# Editing a nanobody against a DUF6970 protein

The target is a DUF6970 domain-containing protein from Flavobacteriaceae.

Target sequence: MKTFLMFFSVIFLTSCPANTAFIESDCNVEVPIEDLAWLKEIKTSFEQSTSVSKKKIIQYDYKNETVFLINSCDDCSDNLVTVYNCDKEVICEFGGIAGLNTCSDFEKEAINEKILWEN

Starting nanobody, numbered sequentially along the chain: QVQLQESGGGLVQPGGSLRLSCAASGFTFSKSNMSWVRQAPGEGREWVSVILAFRDTTYYVDSVKGRFTIARDNVKNTLYLLMDSLKSDDTAVYYCAKHNYDLGKPSGFYWGQGTQVTVSS

Co-folded model of the target and the binder:
Amino acid sequence: MKTFLMFFSVIFLTSCPANTAFIESDCNVEVPIEDLAWLKEIKTSFEQSTSVSKKKIIQYDYKNETVFLINSCDDCSDNLVTVYNCDKEVICEFGGIAGLNTCSDFEKEAINEKILWEN
Amino acid sequence: QVQLQESGGGLVQPGGSLRLSCAASGFTFSKSNMSWVRQAPGEGREWVSVILAFRDTTYYVDSVKGRFTIARDNVKNTLYLLMDSLKSDDTAVYYCAKHNYDLGKPSGFYWGQGTQVTVSS
């Protein structure tokens, strides 16, 4: 009579749900500036502008989403900078004469900067 | 043409409450991002609060969090600022502002004329 006390370490591999790796890269399109109709419309409008103002369209990853920063006049003192999600919803705004900032963490937490268009 | 008219300002004692209103016309109010901005005597304009069309998400400057509430009525096309626990530092002209995203113009704001709030002991 020899009882093997196997400690079954249930290897609780707490399998972290790796399905949170579904960061929707590039809004599930190949070339966002060409493939998102609303974003291409903004680019086209900036290309056709007669203004000499400095304009930028920049992609980031922010809070596990692809987002787009639109700066319509980088050299304007009261310019409002806007951040859109993949569906053209405004999720952040900052700047303007009153110093609006709805995403105080954007500068620290936005990563993977891609300049999609600038003049 | 965008029109914004503020009302509901006045003189109150510290700890008092006010409700500001902003009547809006000339644009699709329910699809617009709207703000309250204030200007104290001799100072620049300070952003106070914004309500986004996206999910009616609200933001506040730290100095008013827990005391002020931004809200809107899309049937009446009216923006509100409910101000509680008012302090002397809240004395300012309060402006209603519509965010402007027109692609042919720099992004910015359309402004109302403002309403005076005075918090005085």

Every structure and binding outcome here is a computed prediction, not a measurement.

## Mutant 1

Q: Is the nanobody predicted to bind worse after N33Y and P106I?

A: Yes, much worse. Binder N33 only grazes target V90 and E93, as binder P106 does target S72, C73 and C76. The mutant cannot be placed reliably, so contacts offer no explanation. The starting design remains the parent sequence, the base for further edits.

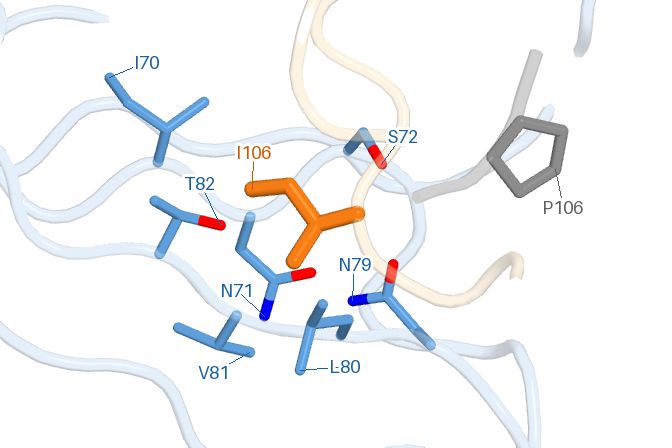
P106I laid onto the parent's pose near target S72 and L80, with the old side chain gray, the new orange and target residues blue. Here and below, any dashes link polar atoms that lie close in one sampled model; some don't hold up in repeat predictions, and the text doesn't count them.

## Mutant 2

Q: Would F54Y, L103K, K105T and S107A tighten or loosen the modelled grip?

A: Tighten it, and all four carry forward. The pose shifts: binder T105 settles against target F46 and S72, where lysine only skimmed S72. Binder P106 meets target L80, and binder G104's backbone hydrogen-bonds to target Y84. These gains may outweigh position 103's retreat from target I42 and S45 and position 107's lost backbone bonds. Binder Y54 keeps phenylalanine's partners.

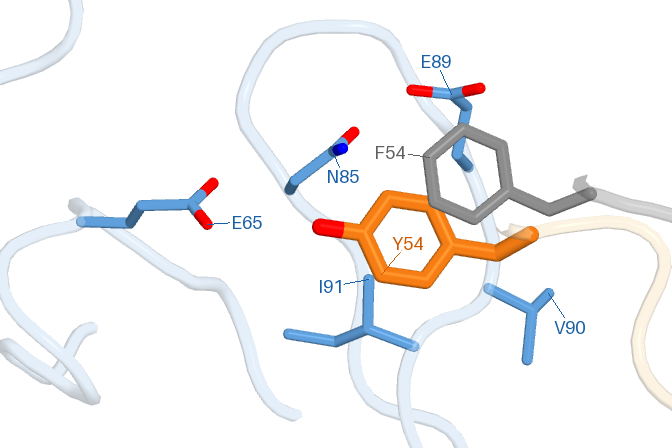
F54Y beside target E89 and I91.

## Mutant 3

Q: Are Y54P, R55G, Y101H and K103P together neutral for predicted binding?

A: Yes, roughly, so the parent sequence stays. In a shifted pose, binder position 54 leaves target E89 and I91, while P103 nestles against target I42, S45 and F46. Binder H101 preserves tyrosine's hydrogen bond to target E93. Gains and losses plausibly cancel.

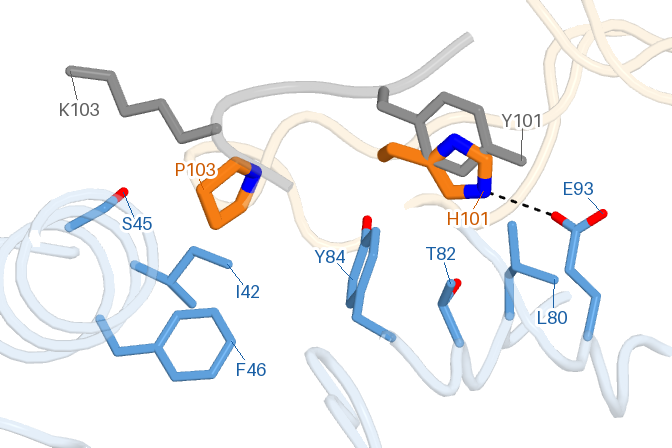
Y101H and K103P near target I42, F46, T82 and E93.

## Mutant 4

Q: What is the computed outcome of Y54F and P106R?

A: Greatly impaired binding. Position 54 keeps its contacts, which points toward 106. Proline's compact ring rested on target L80 and T82; arginine instead reaches target C73 and C76 and forms a salt bridge with D78. That apparently cannot repay the loop's lost hold on target Y84 and F46.

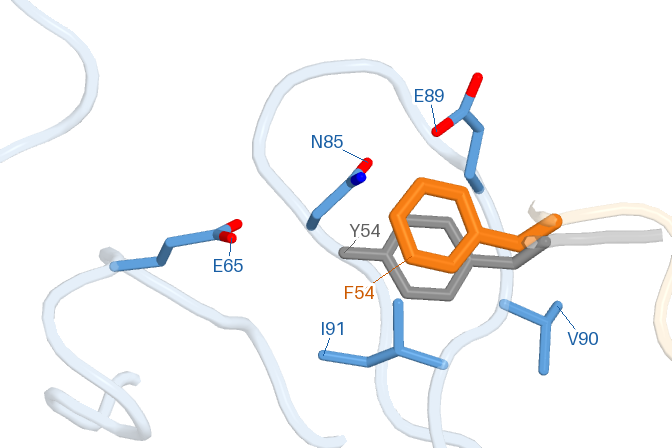
Y54F beside target E89 and I91.

## Mutant 5

Q: Should Y54H with F109G be considered a predicted downgrade?

A: Yes, a steep one. Binder Y54 lay against target E89 and I91, and binder F109 against target I97. Glycine removes a large hydrophobic side chain, but without a dependable pose neither edit can be singled out.

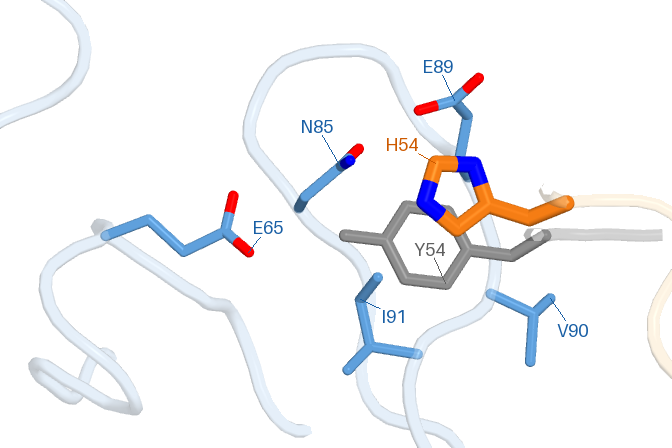
Y54H near target E89 and I91.

## Mutant 6

Q: Would I regret ordering L52Q, H99R, G104Y and P106L?

A: Probably; predicted binding falls sharply, and no convincing complex emerges. All four positions touched the target: L52 at I91, H99 at E93, G104 at Y84, and P106 at L80 and T82. Replacing both glycine and proline may also reshape the binder's CDR3 loop.

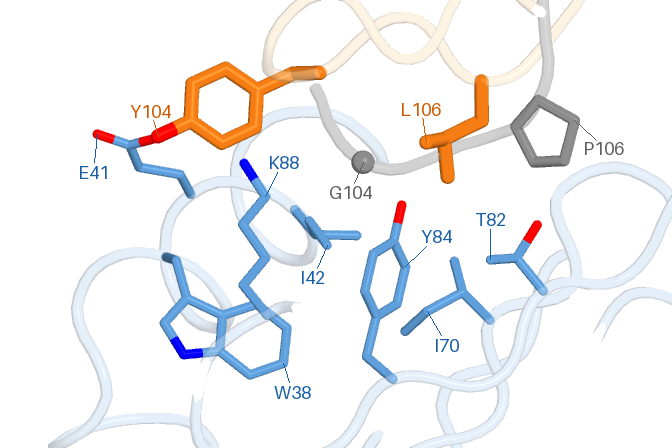
G104Y and P106L laid onto the parent's pose near target T82 and Y84.

## Mutant 7

Q: Is predicted binding worse after Y54P and T105V?

A: No, it is far better, and both edits join the parent sequence. Valine replaces threonine's hydroxyl with a methyl, dropping target S72 but keeping F46, which likely suits a nonpolar neighbor. Binder P54 keeps target E89 but loses I91, and binder R55 gains a salt bridge to E89. Either edit could drive the gain.

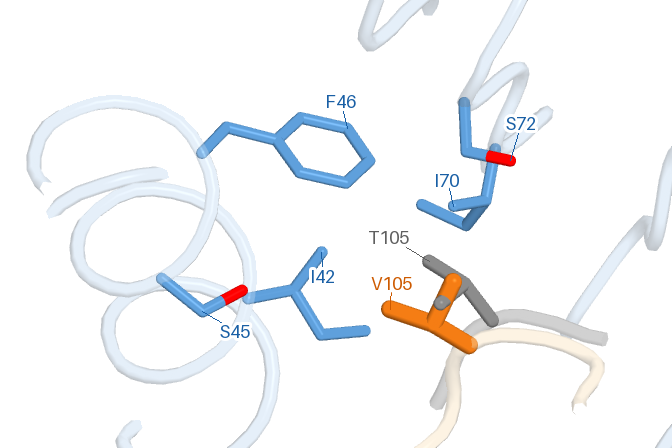
T105V near target F46 and S72.

## Mutant 8

Q: Would Y59H and Y101W tighten or loosen the predicted grip?

A: Loosen it severely. Binder Y59 leaned on target T102 and C103, while binder Y101 covered target V90 and hydrogen-bonded to E93. Tryptophan is bulkier and lacks the hydroxyl, though there is no trustworthy pose to test that explanation.

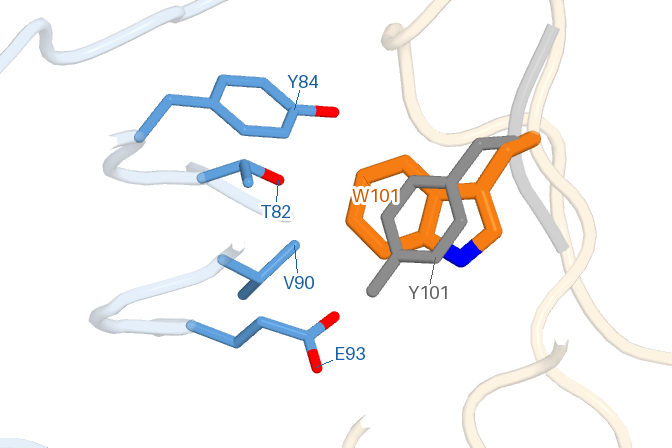
Y101W near target V90 and E93.

## Mutant 9

Q: Is H99N with Y101K a neutral change?

A: No, it is predicted to be highly detrimental. Both original rings hydrogen-bonded to target E93. Lysine might seem a natural partner for glutamate, yet the model finds no secure placement, suggesting that opposite charge is not enough.

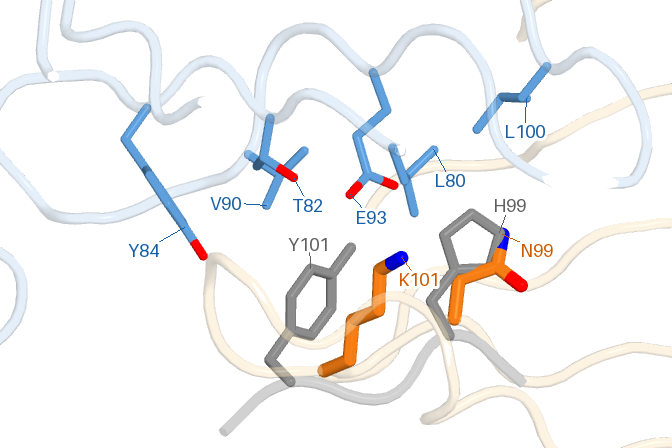
Y101K and H99N laid onto the parent's pose around target E93.

## Mutant 10

Q: How does modelled binding respond to N33T, D56G, Y101H and K103P?

A: It is badly impaired. Binder H101 holds target E93 but loses V90, while binder P103 touches target E41 as lysine did. The loop also releases target Y84 and F46, a plausible cause. Mutant 3 tolerated both of these edits, so context seems to matter.

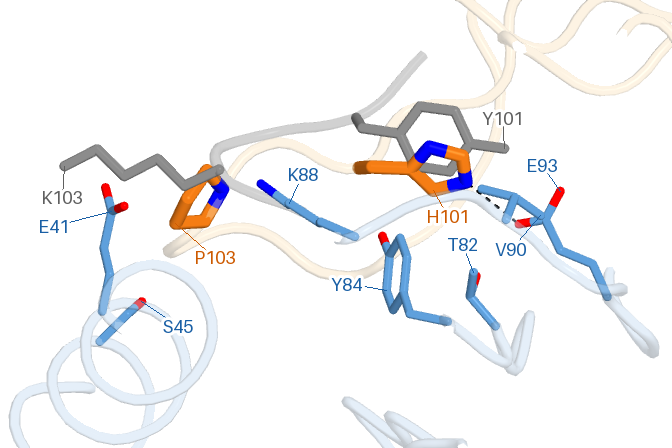
Y101H and K103P near target E41, V90 and E93.

## Mutant 11

Q: Do L52M, K103L, V105G and G108Q amount to a downgrade?

A: Yes, a large predicted one. Glycine at 105 gives up target F46 for a backbone bond to S72, and binder L103 trades target E41 for I42 and S45. The shifted loop bonds to target N79 and L80 but lets go of Y84 and T82. Backbone bonds seem a poor substitute for the earlier fit.

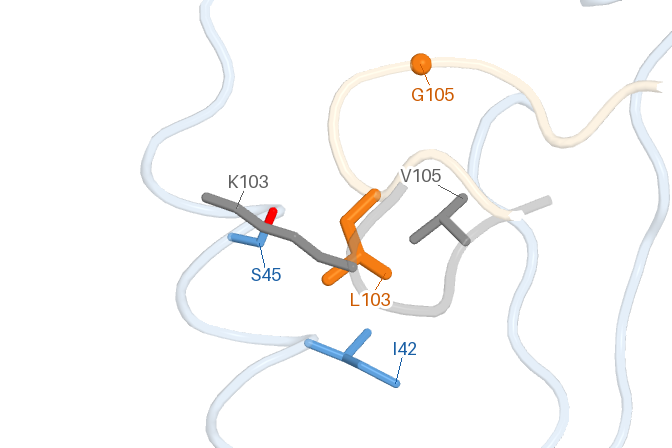
K103L and V105G near target I42 and S45, with the parent laid onto the new pose.

## Mutant 12

Q: Are P54S and Y59L edits I'd regret ordering?

A: Probably; computed binding gets much worse. Binder S54 loses proline's contact with target E89, and binder L59 keeps target T102 but not C103. A looser CDR2 loop or reduced coverage could be responsible.

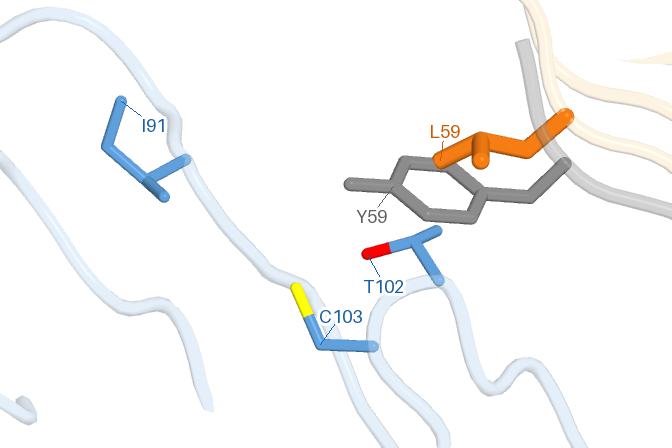
Y59L beside target T102 and C103.

## Mutant 13

Q: Is the nanobody expected to bind worse after V50M and Y59Q?

A: No, about the same, and the parent sequence stays. Binder position 50 moves from target L100 to T102. Binder Q59 loses target C103 but hydrogen-bonds to T102 and the I91 backbone, so its polar amide may offset the missing ring.

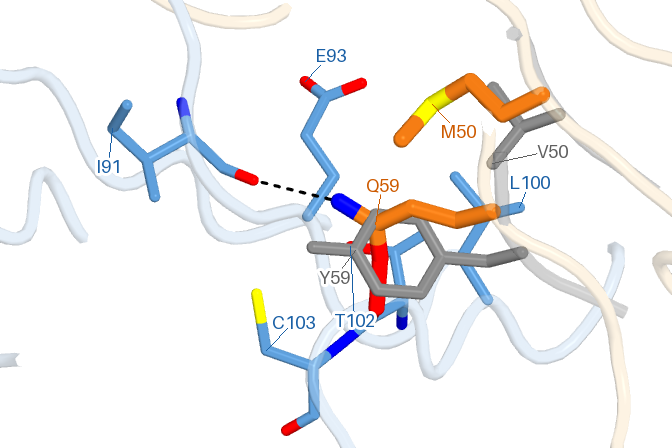
Y59Q and V50M near target I91, L100 and T102.

## Mutant 14

Q: Would N100E and F109L tighten or loosen the computed grip?

A: Tighten it, and both carry forward. Binder position 100 has no lasting contact before or after. Binder F109 rested on target L80, whereas leucine merely brushes target L100. Binder W47 gains target T102, but the contacts do not clearly explain the improvement.

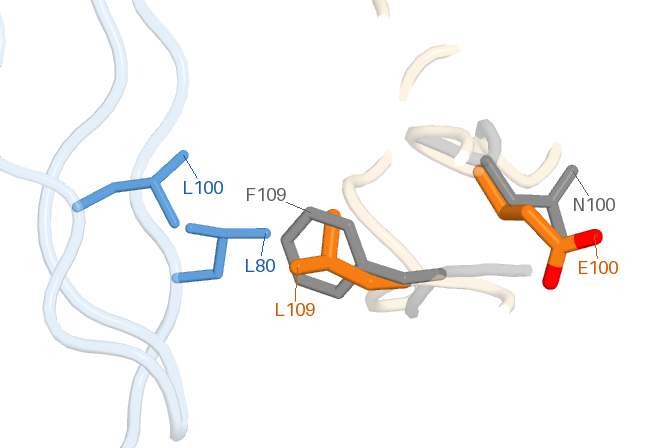
F109L and N100E with target L80 and L100.

## Mutant 15

Q: Are Y59N and H99N neutral for modelled binding?

A: No, they are detrimental. Binder N99 keeps histidine's bond to target E93. Binder N59 bonds to the target's T102 backbone but loses tyrosine's packing on T102 and C103 and its bond to I91, perhaps because asparagine is too short.

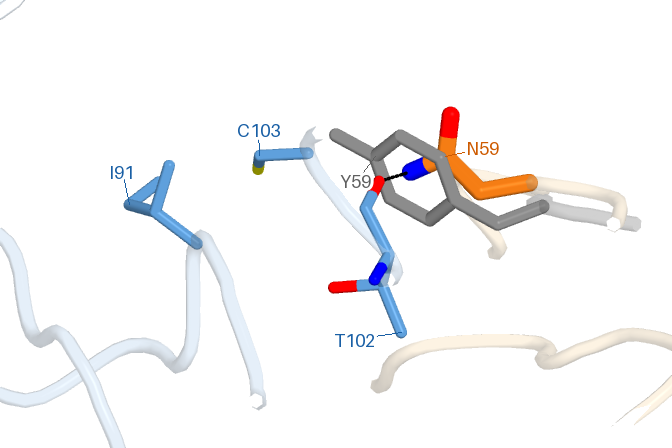
Y59N near target I91, T102 and C103.

## Mutant 16

Q: What is the predicted outcome of N33T and Y101H?

A: Strongly impaired binding. Binder position 33 remains marginal. Binder H101 hydrogen-bonds to target T82 and E93 but no longer lies against V90 and E93, and binder Y59 loses its bond to target I91. Tyrosine's packing may matter alongside its hydrogen bond.

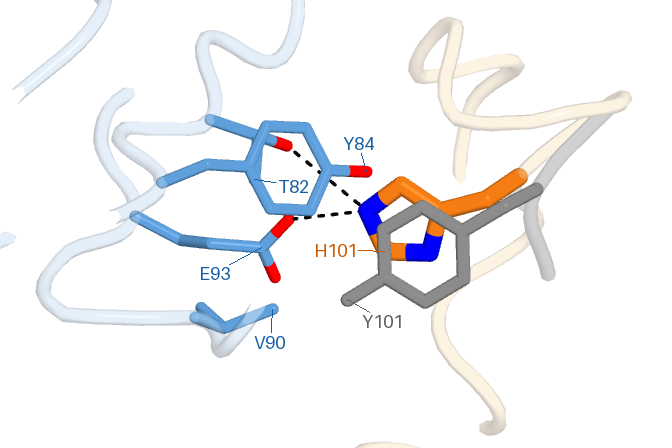
Y101H among target T82, V90 and E93.

## Mutant 17

Q: Should R55F with H99Y count as a downgrade?

A: Yes, a major one in the model. Binder F55 cannot form arginine's salt bridge with target E89. Binder Y99 abandons target E93 for L80 and the I97 backbone. Both glutamates lose a polar partner, which probably outweighs the new packing.

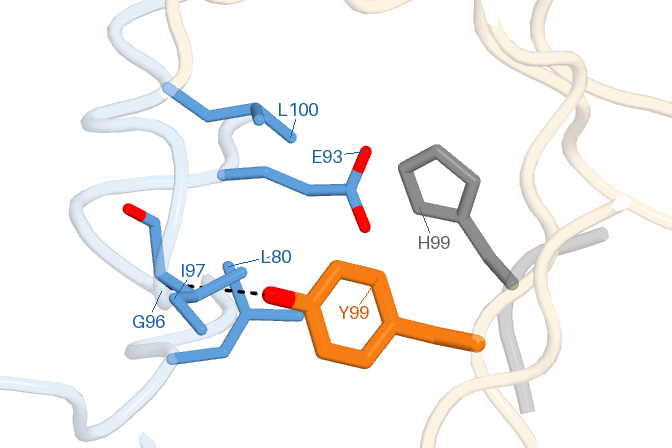
H99Y near target L80, E93 and I97.

## Mutant 18

Q: Would I regret ordering K103A and V105Y?

A: Probably; expected binding drops steeply. Binder K103 lay along target E41, and binder V105 against target F46. Alanine may be too short or tyrosine too large, but the mutant's placement is too uncertain to tell.

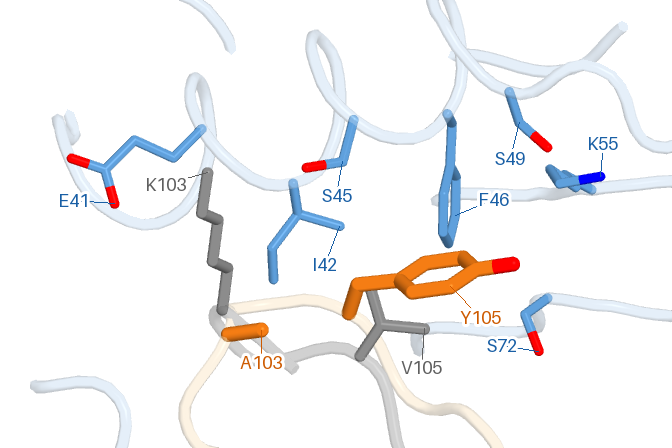
V105Y and K103A near target E41 and F46.

## What this target wants

The best design is mutant 14, predicted to bind far better than the start. It carries F54P, N100E, L103K, K105V, S107A and F109L.

Final sequence: QVQLQESGGGLVQPGGSLRLSCAASGFTFSKSNMSWVRQAPGEGREWVSVILAPRDTTYYVDSVKGRFTIARDNVKNTLYLLMDSLKSDDTAVYYCAKHEYDKGVPAGLYWGQGTQVTVSS

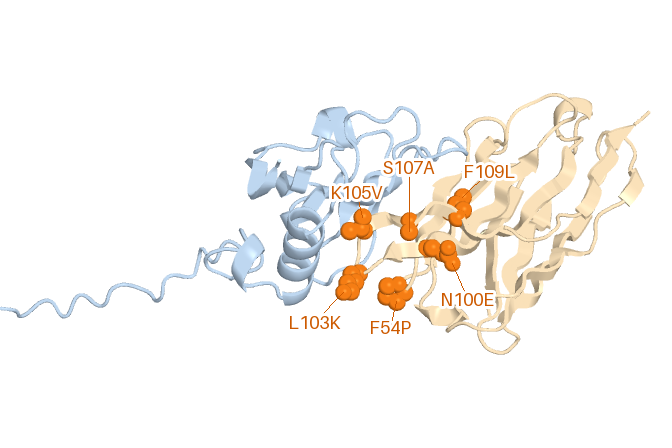
The final complex, with the target pale blue, the binder pale orange and side chains changed from the start as orange spheres.

The predictions favor polar partners for two target glutamates: binder H99 and Y101 for E93, and binder R55 for E89. They also favor compact CDR3 residues, with G104's backbone bonding to target Y84, nonpolar V105 on target F46, and P106 on target L80 and T82.

Elsewhere, binder W47 covers the target loop around A98 and L100, hydrophobic L52 meets target V90 and I91, and P54 rests on target E89. Binder position 59 seems to need both reach and a polar tip, as in tyrosine or glutamine.

Because edits always came in groups, these preferences are inferences. The predictions argue against bulk at binder positions 104 to 106, glycine at 105 or 109, and losing the glutamates' partners. Replacing Y101 is risky even when its hydrogen bond survives.